# Fitting a minibinder to a tetratricopeptide repeat protein

The target is a tetratricopeptide repeat protein from Umezakia ovalisporum, or possibly one domain of it.

Target sequence: RLNPNDADIYHNRGIARGGLGDHKGAIADYTQAIKLNPNDADIYRVRGLARGSLEDYEGAIADYTQAIKINPNDADIYHNRGIARGSLEDHKGAIADFNQAIRLNPNDADIYHNRGIARGSLEDHKGAIADFNQAIRLNPNDADIYHNRGIARGSLED

The starting design is a helical minibinder of 65 residues: EKFSKKEVKEVKKAIRSILKKAKDPEIKAILVMFLLFLDHAKTRRALKVIIEGYEEFLSKLEENN

The two are predicted to dock like this:
Amino acid sequence: RLNPNDADIYHNRGIARGGLGDHKGAIADYTQAIKLNPNDADIYRVRGLARGSLEDYEGAIADYTQAIKINPNDADIYHNRGIARGSLEDHKGAIADFNQAIRLNPNDADIYHNRGIARGSLEDHKGAIADFNQAIRLNPNDADIYHNRGIARGSLED
Amino acid sequence: EKFSKKEVKEVKKAIRSILKKAKDPEIKAILVMFLLFLDHAKTRRALKVIIEGYEEFLSKLEENN
């Protein structure tokens, strides 16, 4: 009679709760879904997102790491872990993750944009500008990328 | 209250995932109804009400497992 199993119910309710801004309720549901289905990379991915929304970046990184262990070929998960690592000021770790995300999806402007930001934080302004140029090539109408390139250019001329 | 387009996309994806597995015609009909409501919602408030309804539906489904 009930076709969706408990893991599917918890997974879906967590996504609904996350969409409503209830990140704590979402995490509780994802945790129950993981208990019932521990080998679904997507559940770890979305729990990591909810944890990041609560600024639990260490918990987010742990969840993304488990998602990568299950599914090592998903560019989005590497991208998300890189963002969380950057939020903890682990810019070298972030760049390593963005490198993997780019290898798996070389046409995503957001990944180049974020790697450029991380490179700028390490004072690699030439590397940052190269990444912002690639992000602009892929998405020429995003004002934030031009703004960040201007900052990197100014830093070089000092 | 705001919903990003990405959050609505995640909810639709989640509903479609359950729909693929559903065998009970009543559950399938309810899942299709939520997809149709999300496709035709014109305001952020309507989206919120629909997603709250889906959360409540899943809560009741969980109680009956």

The site on the target runs from a loop, L2 to N5, along a helical surface from D6 to L20, with D42, R45 and V46 nearby. All structures and binding outcomes here are computed, and none has been checked by experiment.

Each round makes one or two swaps in the binder and compares the result with the current lead, the best design so far.

## The hydrophobic patch and the central helices

Round 1: what do F3I and I51V do to the starting design?

Prediction: The pair improves binding and becomes the current lead. Binder F3, in a loop, had no stable contact, whereas I3 rests against target G19. In helix 3, the smaller V51 keeps isoleucine's contacts with target A16 and L20. Glycine leaves room for a hydrophobic neighbour, which may help, but neither swap can be credited alone.

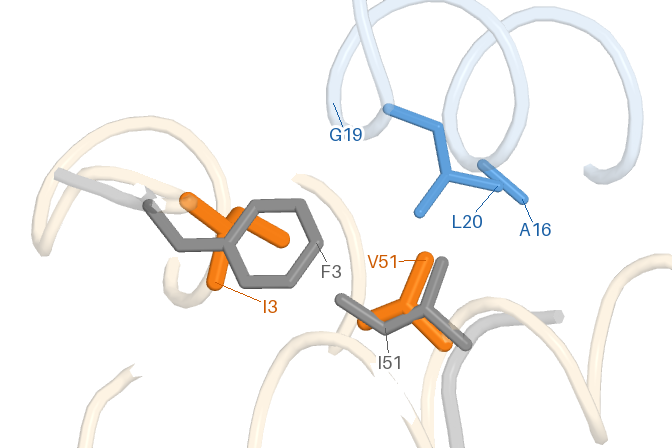
I51V and F3I beside target A16, G19 and L20, with old side chains gray, new ones orange and target residues blue. These views use one predicted model apiece and draw its polar contacts as dashes; the text goes by what most predictions agree on, which may be fewer bonds.

Round 2: how do E10F and L58I fare?

Prediction: They score far below the current lead, and the variant cannot be placed reliably on the target. Binder E10, in helix 1, formed a salt bridge with target R45, which phenylalanine cannot do. L58, in helix 3, lay against target N12 and R13, where isoleucine's branching close to the backbone may fit less well.

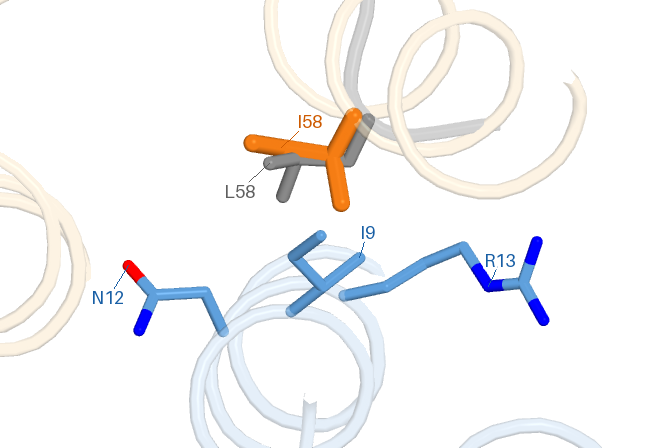
L58I overlaid on the earlier pose, with target I9, N12 and R13.

Round 3: what about E10S and L58K?

Prediction: Binding is severely impaired, again with no trustworthy pose. Serine removes the charge that paired with target R45, and lysine would put a positive charge near target R13. Either could be responsible.

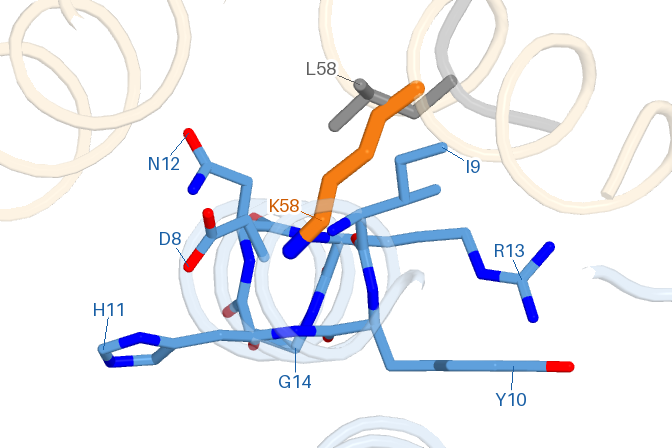
L58K overlaid on the earlier pose, with target D8 through G14.

Round 4: what happens with I15Y in helix 1?

Prediction: The swap is highly damaging and leaves the binding mode uncertain. Binder I15 made a backbone hydrogen bond to target N12. Tyrosine has the same backbone, so the likelier trouble is finding room for its ring.

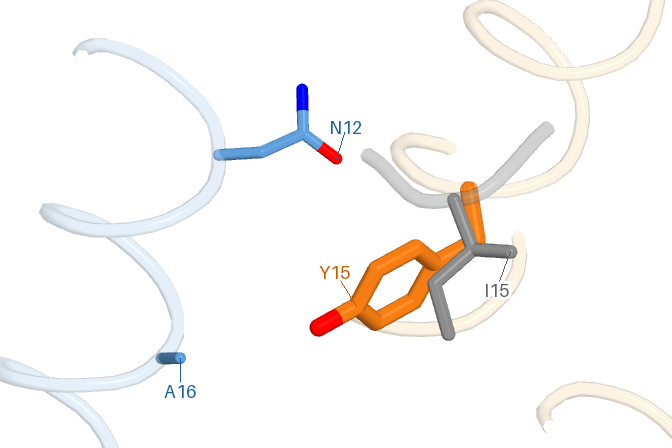
I15Y overlaid on the earlier pose, with target N12 and A16.

Round 5: how does E52D in helix 3 compare?

Prediction: It scores far below the current lead, without a dependable pose. Binder E52 leaned on target L20. Aspartate keeps the charge but is a carbon shorter and less suited to a helix, so reach or helix stability may matter here.

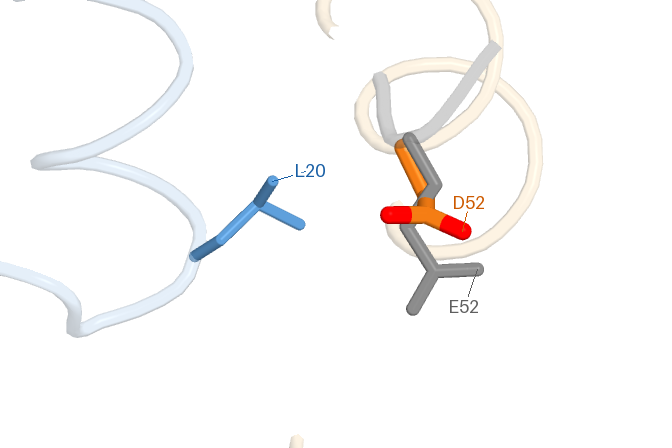
E52D beside target L20.

## Around the target's opening loop

Round 6: what does I18L do in helix 1?

Prediction: The swap is advantageous and joins the current lead. Binder I18 touched target D8 and N12; leucine keeps both and also reaches target P4. Binder E55 gains packing against target R17 too. Moving the side chain's branch outward seems to suit this surface.

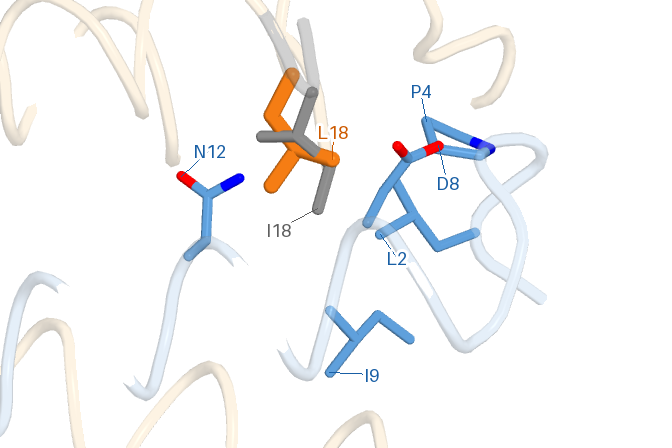
I18L among target L2, P4, D8, I9 and N12.

Round 7: what comes of A22T, in the loop after helix 1?

Prediction: It is tolerated, scoring level with the current lead, and is not kept. Binder A22 grazed target P4, and threonine only brushes target N3 and P4. Binder L61 and E62 gain packing on target P4 and I9 respectively, with no clear benefit.

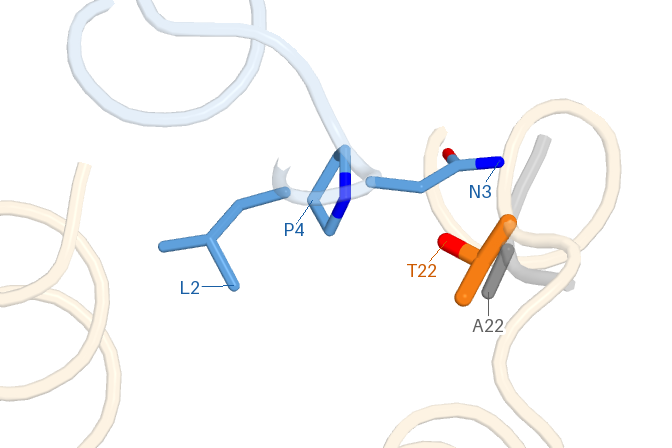
A22T near target L2, N3 and P4.

Round 8: how do E7S and D24N fare together?

Prediction: They score above the current lead and are both carried forward. In helix 1, S7 only skims target G19, where E7 had packed. In the binder's loop, D24 had no lasting contact, while N24 lightly touches target L2 and N3. Binder L61 and E62 gain the same packing as in round 7, so the contacts do not readily explain the improvement.

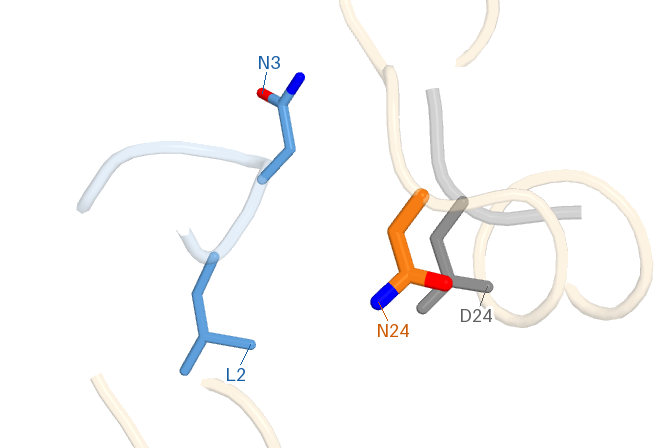
D24N near target L2 and N3.

Round 9: what is the effect of A22N with N65Y?

Prediction: The pair impairs binding. N65, at the binder's tail, hydrogen-bonded to target D6 and the backbone of target P4. Tyrosine trades those bonds for packing on target L2 and P4, possibly a poor exchange. Binder position 22 merely shifts a faint contact from target N3 to L2, while binder L18 loses touch with target D8.

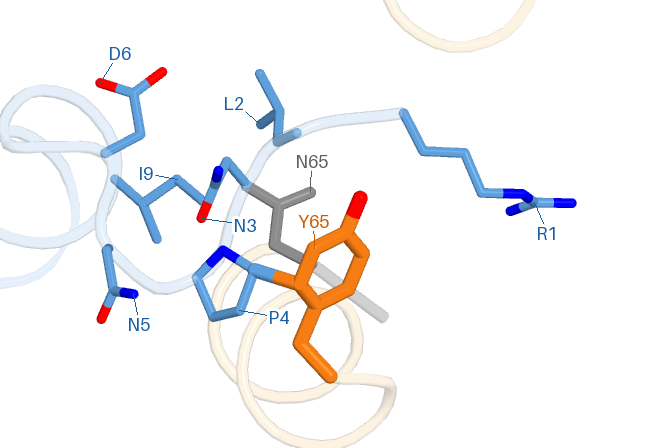
N65Y beside target R1 through D6 and I9.

## The edges of the site

Round 10: where do I3T and K13D leave the design?

Prediction: It scores below the current lead. Binder K13, in helix 1, sat near the like charge of target R45, but aspartate forms no lasting contact in its place. The smaller, polar T3 gives up the packing on target G19, and binder E55 loses packing on target R17. These losses may outweigh any relief from repulsion.

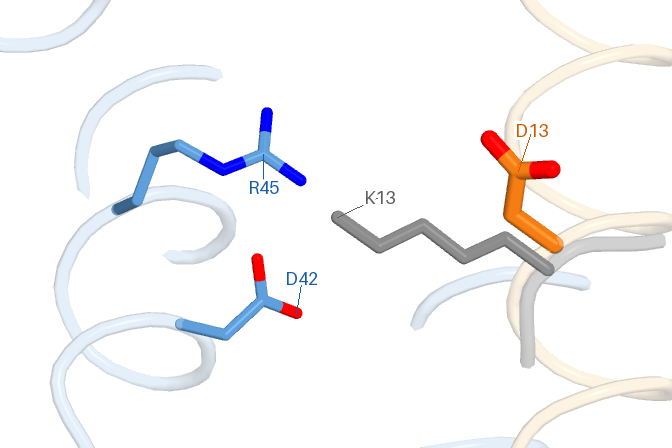
K13D near target D42 and R45.

Round 11: what do V11S and N65H do?

Prediction: Together they are strongly damaging. Binder V11, in helix 1, packed against target I15, whereas serine barely reaches target I15 and A16. Histidine loses both of N65's hydrogen bonds and only grazes target D6. A hydrophobic contact and a polar anchor thus weaken at once.

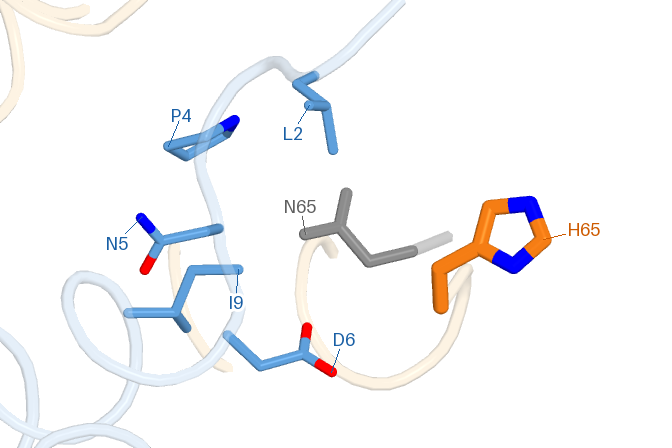
N65H near target L2, P4, N5, D6 and I9.

## Helix 3 and the binder's connecting loop

Round 12: how do I27T and E55I compare?

Prediction: They are tolerated, with about the same result, so the current lead stays. In helix 2, T27 replaces packing on target P4 with a hydrogen bond to target N3. In helix 3, I55 loses glutamate's salt bridge to target R17 but lies against target R13, A16, R17 and L20. Broader packing may offset the lost charge pair.

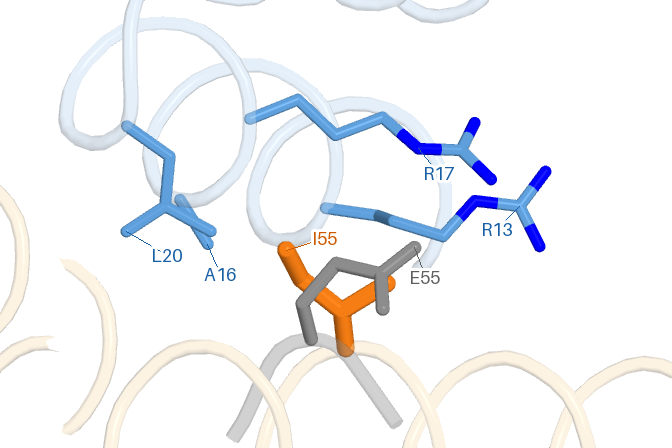
E55I against target R13, A16, R17 and L20.

Round 13: what follows from K23R and Y54W?

Prediction: Binding is heavily impaired, and no reliable pose emerges. Binder K23, in the loop, rested on target N3. Y54, in helix 3, both packed on and hydrogen-bonded to target N12. Tryptophan is larger and lacks the hydroxyl, a plausible problem, though arginine may contribute.

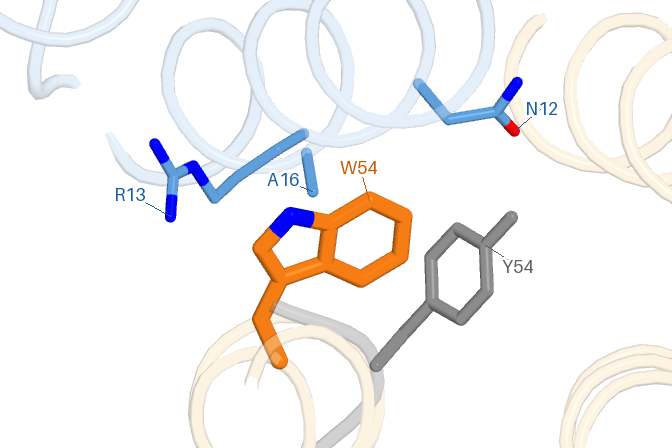
Y54W overlaid on the earlier pose, with target N12, R13 and A16.

Round 14: what about A22T with E52Q?

Prediction: The pair scores about level with the current lead and is not adopted. Binder T22 packs on target P4, where alanine had only brushed target N3. Q52 keeps glutamate's contact with target L20. Set beside E52D, this suggests that length matters more than charge at binder position 52.

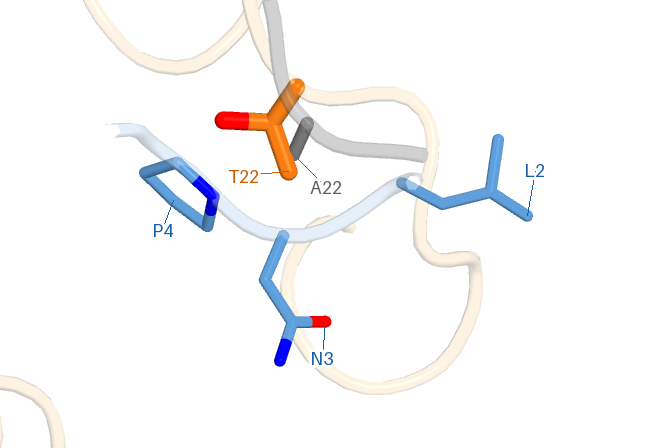
A22T beside target L2, N3 and P4.

Round 15: how do K23R and N65H fare?

Prediction: They impair binding. Binder R23 only skims target L2 and N3, where lysine packed on N3. H65 lies against target D6 without asparagine's hydrogen bonds, and binder L61 loses target P4. Every replacement of N65 has removed those bonds and scored lower, though always alongside another swap.

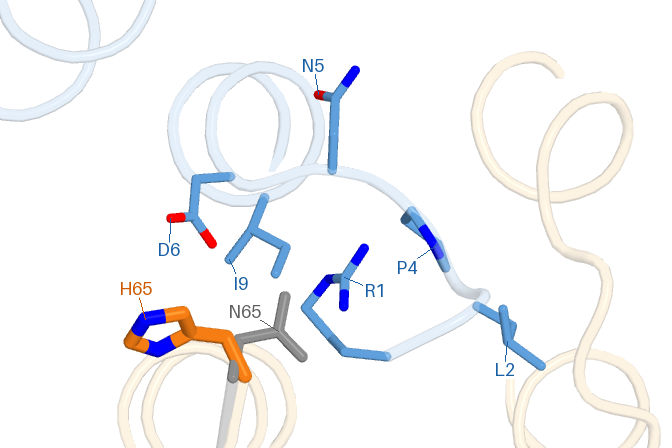
N65H beside target R1, L2, P4, N5, D6 and I9.

Round 16: what do K23Q and L58V bring?

Prediction: The design falls far below the current lead. Binder Q23 exchanges packing for a hydrogen bond to target N3. V58 keeps target R13 but touches I9 instead of N12, and binder L61 loses both target P4 and I9. With rounds 2 and 3, this hints that leucine's shape matters at 58, although no round isolates it.

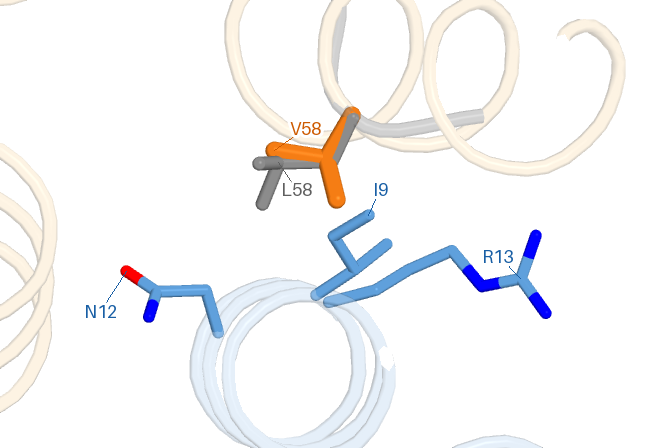
L58V beside target I9, N12 and R13.

## The contact faces of helices 1 and 3

Round 17: what is the result of A14I with L18Y?

Prediction: The pair is very damaging, and its placement on the target is unclear. Binder A14 sat against target I15, and L18 against target P4, D8 and N12. Both swaps add bulk, which may crowd helix 1 away from the surface.

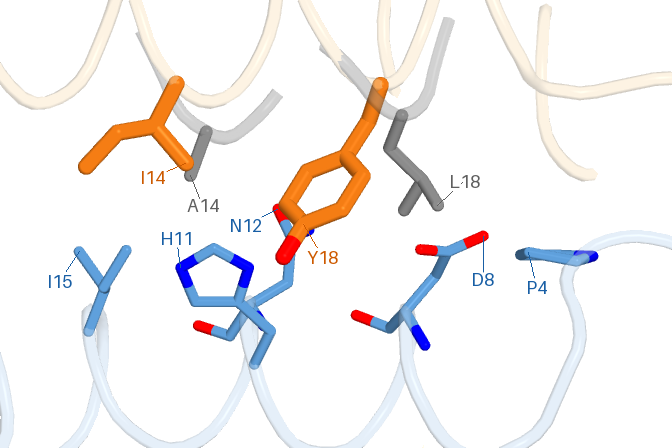
L18Y and A14I overlaid on the earlier pose, with target P4, D8, H11, N12 and I15.

Round 18: how do E10D and A14Y compare?

Prediction: They score far below the current lead, with no convincing pose. Aspartate keeps binder E10's charge but may not reach target R45, while tyrosine puts a large ring where alanine met target I15. Their effects cannot be separated.

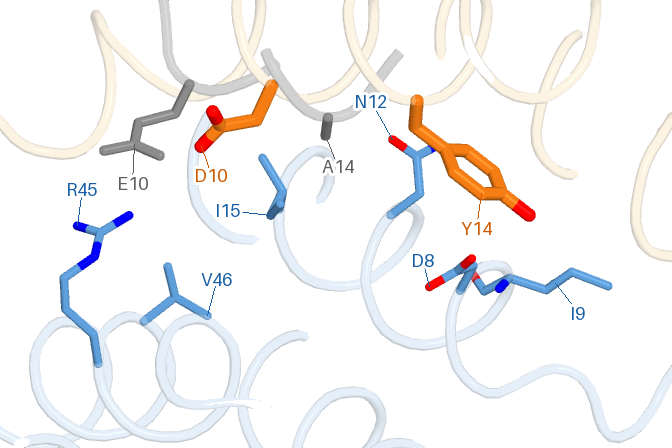
A14Y and E10D with target D8, I9, N12, I15, R45 and V46.

Round 19: what does L61F do in helix 3?

Prediction: It impairs binding. Binder L61 packed on target P4 and I9; phenylalanine keeps I9 but touches L2 instead of P4. Binder E62 gains a salt bridge to target R13 yet loses packing on target I9 and Y10, and N65 loses its bond to target D6. The ring appears to unsettle its neighbours.

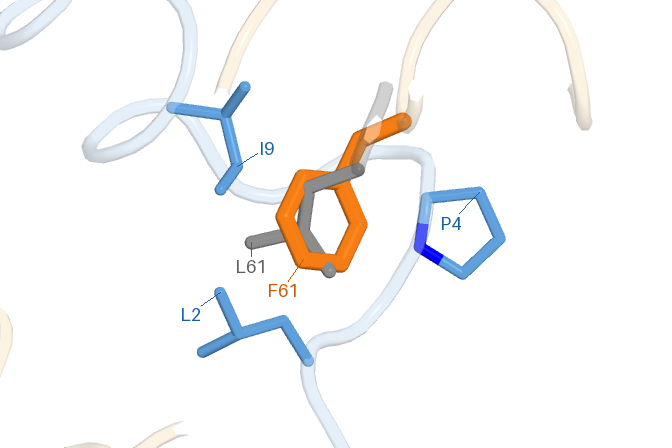
L61F beside target L2, P4 and I9.

## What this target wants from a binder

The best design is the lead from round 8, carrying F3I, E7S, I18L, D24N and I51V. It is predicted to bind far better than the start, with a confidently modelled interface.

Final sequence: EKISKKSVKEVKKAIRSLLKKAKNPEIKAILVMFLLFLDHAKTRRALKVIVEGYEEFLSKLEENN

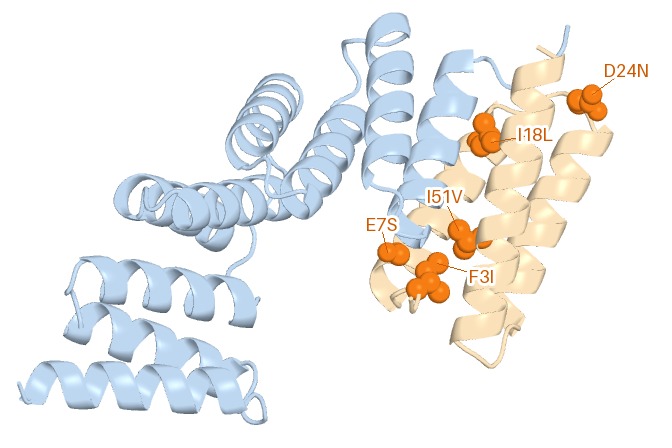
The final complex, with the target pale blue, the binder pale orange and side chains that differ from the start as orange spheres.

The predictions favor modestly sized hydrophobic side chains on the binder. The clearest cases are leucine at 18, against target P4, D8 and N12, and leucine at 61, against target P4 and I9. Paired swaps give less direct support to I3 on target G19, V11 and a small A14 on target I15, V51 on target A16 and L20, and L58 on target N12 and R13.

Around this packing, they favor keeping the binder's polar links: E10 to target R45, Y54 to target N12, and N65 to target P4 and D6. Binder K21, S59 and E62 pair with target D8, R13 and Y10 respectively, but were never varied. Position 52 appears to need the reach of glutamate or glutamine, while threonine at 22 is tolerated, as is the I27T and E55I pair.

The predictions argue against tyrosine at 15, aspartate at 52 and phenylalanine at 61, each unfavorable on its own. More tentatively, they discourage extra bulk at 14, 18 and 54, and replacing binder E10, K23, L58 or N65.